Designing an antibody Fv against a bacterial pyridoxamine 5'-phosphate oxidase N-terminal domain-containing protein

Starting design: VH: QVQLKQSDAELVKPGASVKISCKASGYTSNDIFIHWVKQKPEQGLDWIGYILNDLNMLKYNEKFKDKVTLTADKSSSTASMHLNSLTSEDSAVYFCKRFRDGQDYWGQGTTLTVSS VL: DILMTQSHKFMSTSVGDRVSITCKASQDVSNFFAWYQQKPGRSPKVLIYSASTRATGVPDRFTGSGSGTDFTLTISNVQSEDLTDYFCQQFTGLQPTFGVGTKLELK

Target: MMNEQVKKILENNLWEAATVCSKGFPNVVPVGFKAVLDDGRLAIGDVFLKQTLENIEANHRIAISAFDPKTTEGYQIKGRADYVTDGPVVEKFKALAEELFHGACTTKGAVIITPEKIVVTTPGPDNKKILPLE

Predicted structure:
Amino acid sequence: MMNEQVKKILENNLWEAATVCSKGFPNVVPVGFKAVLDDGRLAIGDVFLKQTLENIEANHRIAISAFDPKTTEGYQIKGRADYVTDGPVVEKFKALAEELFHGACTTKGAVIITPEKIVVTTPGPDNKKILPLE
Amino acid sequence: QVQLKQSDAELVKPGASVKISCKASGYTSNDIFIHWVKQKPEQGLDWIGYILNDLNMLKYNEKFKDKVTLTADKSSSTASMHLNSLTSEDSAVYFCKRFRDGQDYWGQGTTLTVSS
Amino acid sequence: DILMTQSHKFMSTSVGDRVSITCKASQDVSNFFAWYQQKPGRSPKVLIYSASTRATGVPDRFTGSGSGTDFTLTISNVQSEDLTDYFCQQFTGLQPTFGVGTKLELK
């Protein structure tokens, strides 16, 4: 289970998703179709992902950054990313797309992220601390 | 029959807080996905945000992010909107709504009046 | 924010006429666009979504057209119950926005 402070920041703020290509060139995109799953994994709904998916298919590496701009409380989550095209998470993102876009587009799949390291990015005495995975 | 029933009209003083509720009934699914919309007289609609509890997702329009807190209680099939630090600018009709399967479902609206 | 502009706040018509209500988006919204009807004291009701798709139960006399930035709701054979308010909406992503409305009145 993810720490409740981390979960709060991730649920209430936009994510920046960072991936790298096979040659090491970084890619960073803002992501709004996102969720913290009950088992502590993260999910990103695929509506318009392109380079991010290519990078994930090549090496399965991702970092997520999120912070509250008012307090500067923030976290970086590094982990393994896997792309799936069916299952309950994909169906929930499809339902979200229907509610938001009325069928004009849909979610093709989801990136499922298994956290491996959670780093405090909040300025101050806890900066760079590594949080336990619960 | 699918329905969204909202709580009754409120008359409150500036500086107070209020909770407006939206109860869903007649659904075959017990997931909660509810948009909230504000309407002032003779004006268009302002989208406030949505809540989807199955994915633990909240989304706010940035101009309401400090004014509004959205919650949902799956056991009662109720979504709620809490508005804080009320001013006369918050006087409006507030709607809950959802869109599913080519159909639009709206609550009846809750009139909020903030008066000295 | 994407501004949705309905150029006429009021439009006059007669029962049986054809009338067209227009809405312009400040940037390309593709077909992520809807029309709503609202009667006094009532909730809005979607008429058209995805620019041209009629919602369930909406009469054939309501037709949506357009894409990108310019959108039109056409009501053929106007009925007395159609003399009410109409709003446009875009829903391209992060924040939906609405027009201020056009009130259709008896000439």

The starting Fv sits on a target helix. Heavy Phe33, Tyr50, Leu52 and Met57 gather around target Leu96, heavy Arg98 and Arg100 pair with Glu99, and the light chain covers Phe101 and the loop that follows. All structures and outcomes here come from computer prediction rather than measurement.

Binder residues are marked heavy or light and numbered sequentially along each chain; unmarked residues are the target's. Each round alters the parent, the best design so far.

1. Is the heavy Met57→Phe + light Phe32→Asn + light Ser50→Phe variant likely to gain or lose affinity? It is predicted to lose affinity. In the parent, heavy Met57 lies against Lys34 and Leu96, light Phe32 covers Phe101, Ala104 and Cys105, and light Ser50 hydrogen-bonds to the His102 backbone. The variant cannot be placed reliably, so lost nonpolar cover and a missing hydroxyl are only suspects.

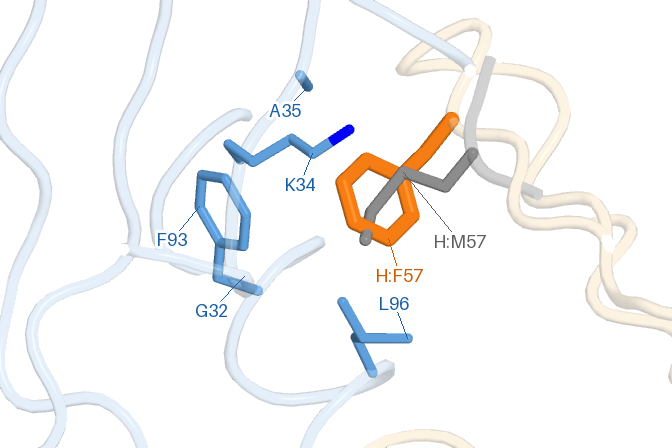
Heavy Met57→Phe near Lys34, Phe93 and Leu96, with the old side chain gray, the new one orange and target residues blue. Throughout, dashed lines are the polar contacts of just the one model drawn; the text counts only contacts that most of the models share.

2. Does heavy Leu52→Asn + heavy Leu58→Pro improve recognition of the target? No, predicted recognition worsens. Heavy Leu52 rests on Leu96, while heavy Leu58 only grazes Glu11 and Asn12. The new binding geometry is uncertain, but asparagine may suit the greasy Leu96 poorly, and proline could distort the binder's backbone.

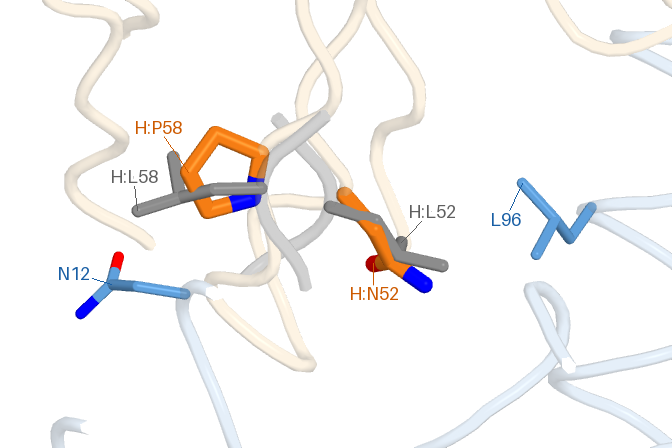
Heavy Leu52→Asn + heavy Leu58→Pro, with Asn12 and Leu96.

3. What is heavy Phe33→Pro + heavy Asn56→Asp + heavy Phe99→Ser likely to do to binding? It is expected to diminish it greatly. The swaps remove the rings that lie on Leu96, Glu99 and His102. Heavy Asn56, which hydrogen-bonds to Asp38 and the Val36 backbone, becomes an acid that Asp38 might repel. No dependable model of the complex emerges to test these ideas.

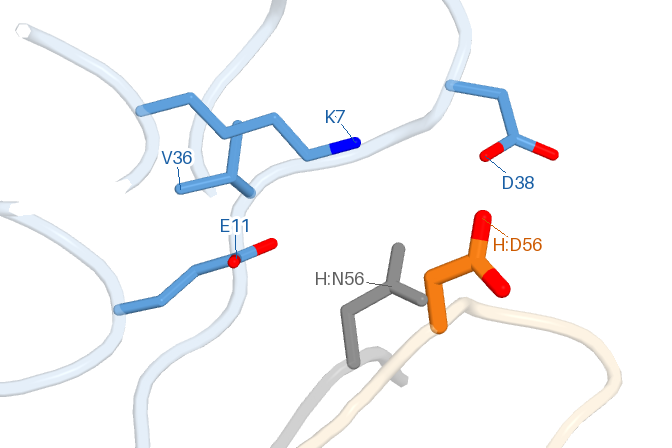
Heavy Asn56→Asp, with Lys7, Glu11, Val36 and Asp38.

4. Would you expect heavy Phe33→Leu + heavy Arg100→Tyr + light Phe91→Trp to raise or lower affinity? The prediction is lower affinity. Heavy Leu33 still meets Leu96 and Glu99, and light Trp91 keeps His102 while trading Phe101 for Leu100. Neutral heavy Tyr100, however, gives up the salt bridge to Glu99, a plausible cost. Heavy Asp101 also loses its backbone hydrogen bond to Glu98.

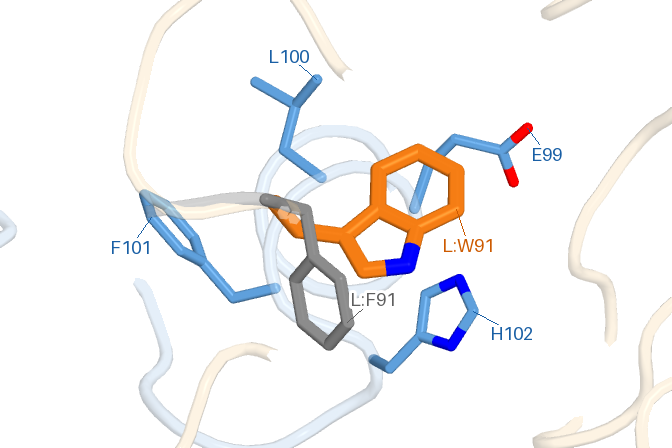
Light Phe91→Trp, with Glu99, Leu100, Phe101 and His102.

5. Does heavy Asn56→Ser + heavy Phe99→Gly + heavy Asp101→Leu confer better recognition? No, modelled recognition declines. Serine may be too short for the hydrogen bonds of heavy Asn56. Glycine strips away the ring on His102 and could loosen the loop whose backbone bonds to Glu98 and Glu99. The variant's placement is too uncertain to confirm either explanation.

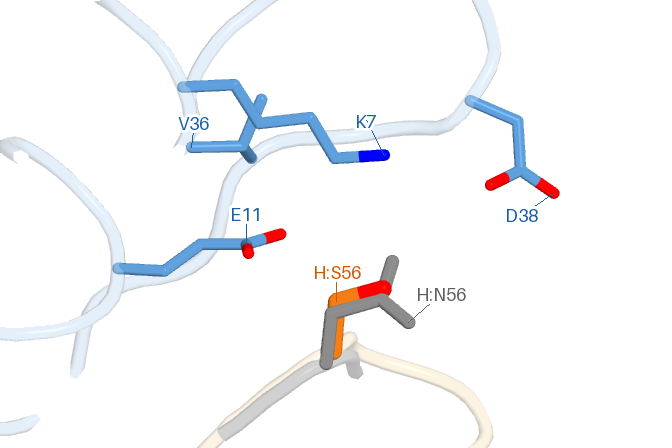
Heavy Asn56→Ser, with Lys7, Glu11, Val36 and Asp38.

6. How is heavy Asp101→Ser + light Phe91→Val + light Gly93→Ala likely to affect binding? Predicted binding stays about the same. Heavy Ser101 keeps the backbone hydrogen bond to Glu98 while removing a negative charge beside it. Light Val91 holds Phe101 but no longer reaches His102, and light Ala93 just brushes Phe101. Small gains and losses may cancel, and the parent stays.

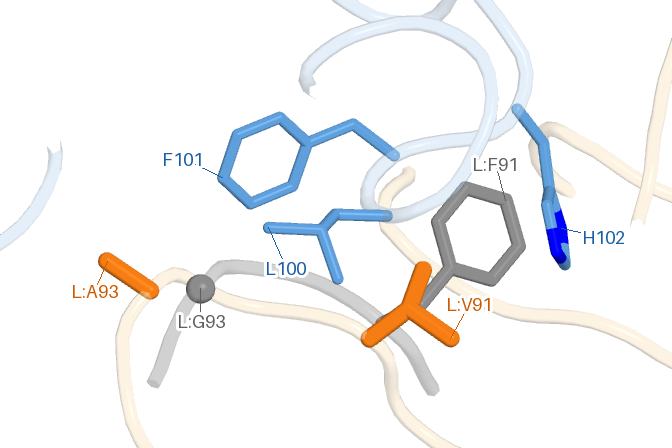
Light Phe91→Val + light Gly93→Ala, with Leu100, Phe101 and His102.

7. Is the light Tyr49→Thr + light Phe91→Leu variant likely to gain or lose affinity? It is predicted to gain affinity, and becomes the parent. Both smaller side chains still lie against His102, although light Leu91 lets go of Phe101. The target's loop may settle more easily with less bulk around it, but the contacts alone do not explain the gain.

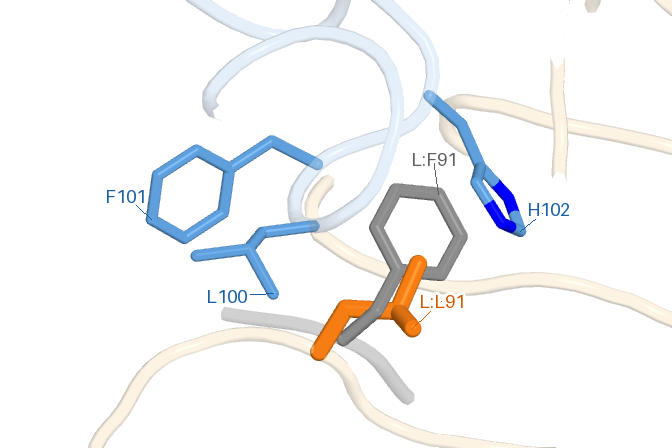
Light Phe91→Leu, with Leu100, Phe101 and His102.

8. Does heavy Phe33→Tyr + heavy Asp101→Ile improve recognition? No, computed recognition worsens. Heavy Tyr33 keeps Glu99 but shifts from Leu96 to Ala95, so its hydroxyl may be drawing the ring off the nonpolar patch. Heavy Ile101 preserves the backbone bond to Glu98. Heavy Arg100 gains a salt bridge to Glu98, while heavy Leu55 loses Ala35.

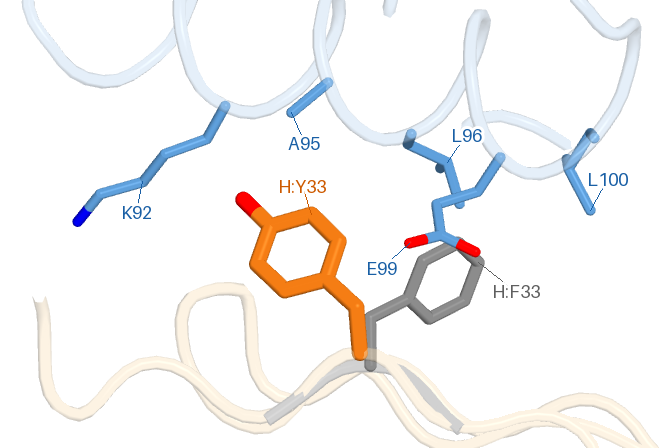
Heavy Phe33→Tyr, with Ala95, Leu96 and Glu99.

9. What is light Phe32→Leu + light Thr49→Tyr + light Leu91→Tyr likely to do to binding? It is expected to weaken it. Light Leu32 only skims Phe101 and Ala104 and misses Cys105, where the flat ring covered them all. Both tyrosines meet His102, and light Tyr91 adds Phe101. Yet hydrogen bonds from heavy Asp101 to Glu98 and from light Ser50 to Ala104 disappear, perhaps because the added bulk displaces their neighbours.

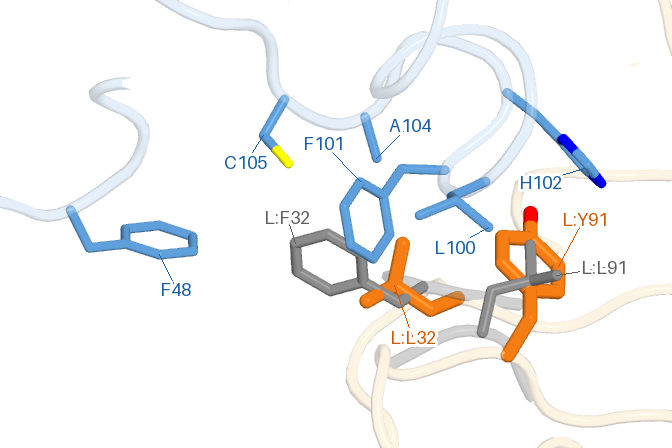
Light Leu91→Tyr + light Phe32→Leu, with Phe101, His102, Ala104 and Cys105.

10. Should affinity rise or fall with heavy Leu52→Tyr + heavy Leu55→Phe + light Gly93→His? It is predicted to rise, and these swaps carry forward. Heavy Tyr52 stays on Leu96 and adds a hydrogen bond to the Lys92 backbone, which a leucine side chain cannot make. Heavy Phe55 occupies the same site among Ala35, Lys92 and Phe93, perhaps filling it better, while light His93 only grazes Phe101. Elsewhere, heavy His35 and heavy Gly102 gain hydrogen bonds to Glu99 and Glu98 respectively, and heavy Asp54 loses a salt bridge to Lys92.

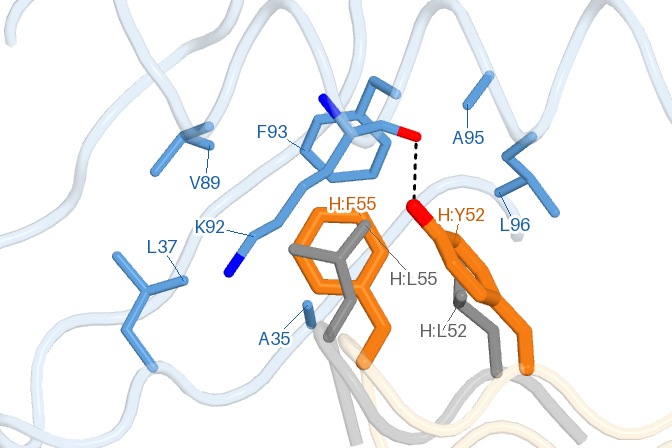
Heavy Leu55→Phe + heavy Leu52→Tyr, with Ala35, Lys92, Phe93 and Leu96.

11. Does heavy Tyr50→Asn + heavy Asp101→Thr + light Ser50→Leu confer better recognition? No, predicted recognition suffers. Heavy Asn50 hardly reaches Leu100, where tyrosine sat firmly. Light Leu50 lies against His102 and Ala104 but cannot supply serine's hydrogen bond to the Ala104 backbone. Either loss could matter, whereas heavy Thr101 keeps the backbone bond to Glu98.

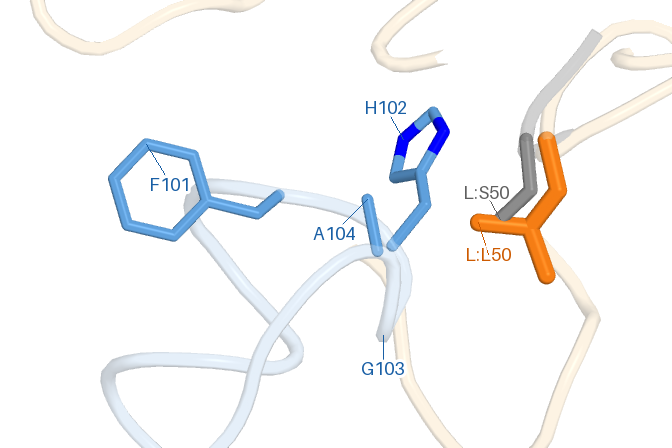
Light Ser50→Leu, with Phe101, His102, Gly103 and Ala104.

12. How is heavy Tyr50→Phe + light Asn31→Phe + light Thr92→Gln likely to affect binding? The model suggests little change, so the parent stays. Heavy Phe50 keeps Leu100 and adds Leu96, implying that the ring matters more than the hydroxyl. Light Phe31 and light Gln92 remain at the fringe, brushing Ala104 and Phe101 respectively, as their predecessors did.

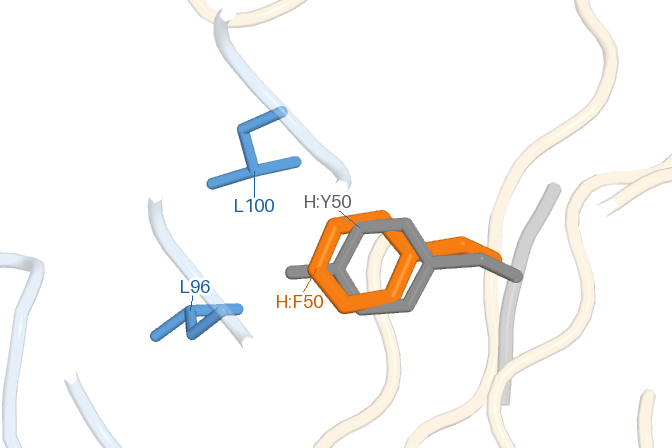
Heavy Tyr50→Phe, with Leu96 and Leu100.

13. Is the heavy Phe99→Trp + heavy Gly102→Lys + light Phe32→Leu variant likely to gain or lose affinity? It is expected to lose affinity. Heavy Trp99 keeps the old contacts and adds a hydrogen bond to Glu98, but heavy Lys102 loses the backbone bond glycine made there. Light Leu32 retains only Phe101, and heavy Tyr52 and heavy Asn56 lose hydrogen bonds to Lys92 and Glu11. As in round 9, thinner cover of the target's loop is a possible cause.

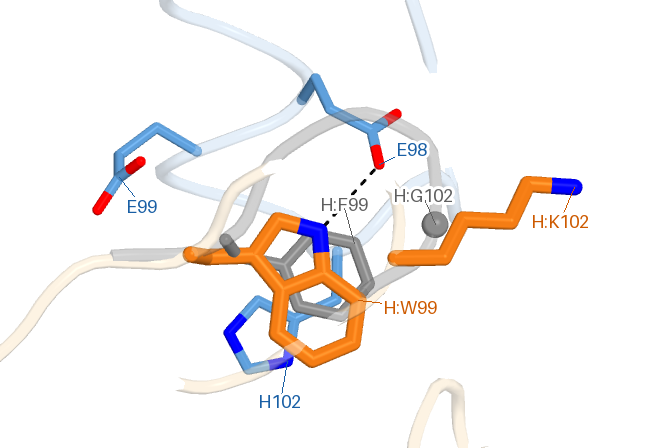
Heavy Phe99→Trp + heavy Gly102→Lys, with Glu98, Glu99 and His102.

14. Does heavy Asp54→Glu + heavy Gly102→Lys + light Leu94→Arg improve recognition? Yes, predicted recognition improves, and the swaps are kept. Heavy Glu54 still lies against Lys92 and now forms a salt bridge with it, probably thanks to its longer reach. Heavy Lys102 keeps the backbone bond to Glu98 this time, so lysine alone is unlikely to explain round 13. Light Arg94, like the leucine before it, makes no lasting contact.

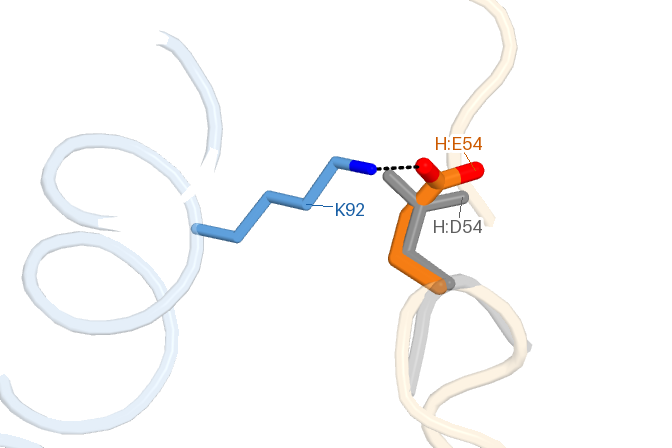
Heavy Asp54→Glu, with Lys92.

The best design combines the swaps of rounds 7, 10 and 14. Its modelled interface is confident, and it is predicted to bind far better than the start.

Final design: VH: QVQLKQSDAELVKPGASVKISCKASGYTSNDIFIHWVKQKPEQGLDWIGYIYNEFNMLKYNEKFKDKVTLTADKSSSTASMHLNSLTSEDSAVYFCKRFRDKQDYWGQGTTLTVSS VL: DILMTQSHKFMSTSVGDRVSITCKASQDVSNFFAWYQQKPGRSPKVLITSASTRATGVPDRFTGSGSGTDFTLTISNVQSEDLTDYFCQQLTHRQPTFGVGTKLELK

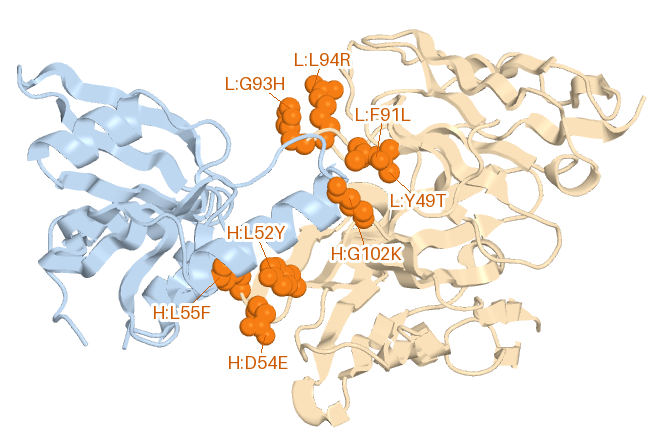
The whole final complex, with the target pale blue, the binder pale orange and side chains that differ from the start as orange spheres.

What does this target want? Every round combines swaps, so individual preferences are inferences. The predictions favor nonpolar cover for the helix: phenylalanine at heavy 33, a ring at heavy 50, tyrosine at heavy 52 and methionine at heavy 57 around Leu96 and Leu100, with phenylalanine at heavy 55 beside Phe93. They also favor complementary charges, with glutamate at heavy 54 for Lys92 and arginines at heavy 98 and 100 for Glu99. Heavy 99, 101 and 102 hydrogen-bond to Glu98 or Glu99 through backbone atoms, and heavy Asn56 bonds to Glu11.

Around Phe101 and the following loop, the predictions favor phenylalanine at heavy 99 and light 32, serine at light 50, and the more compact threonine and leucine at light 49 and 91. They argue against shrinking the rings at heavy 50, heavy 99 or light 32, neutralizing heavy Arg100, putting tryptophan or tyrosine at light 91, and introducing proline at heavy 33 or 58.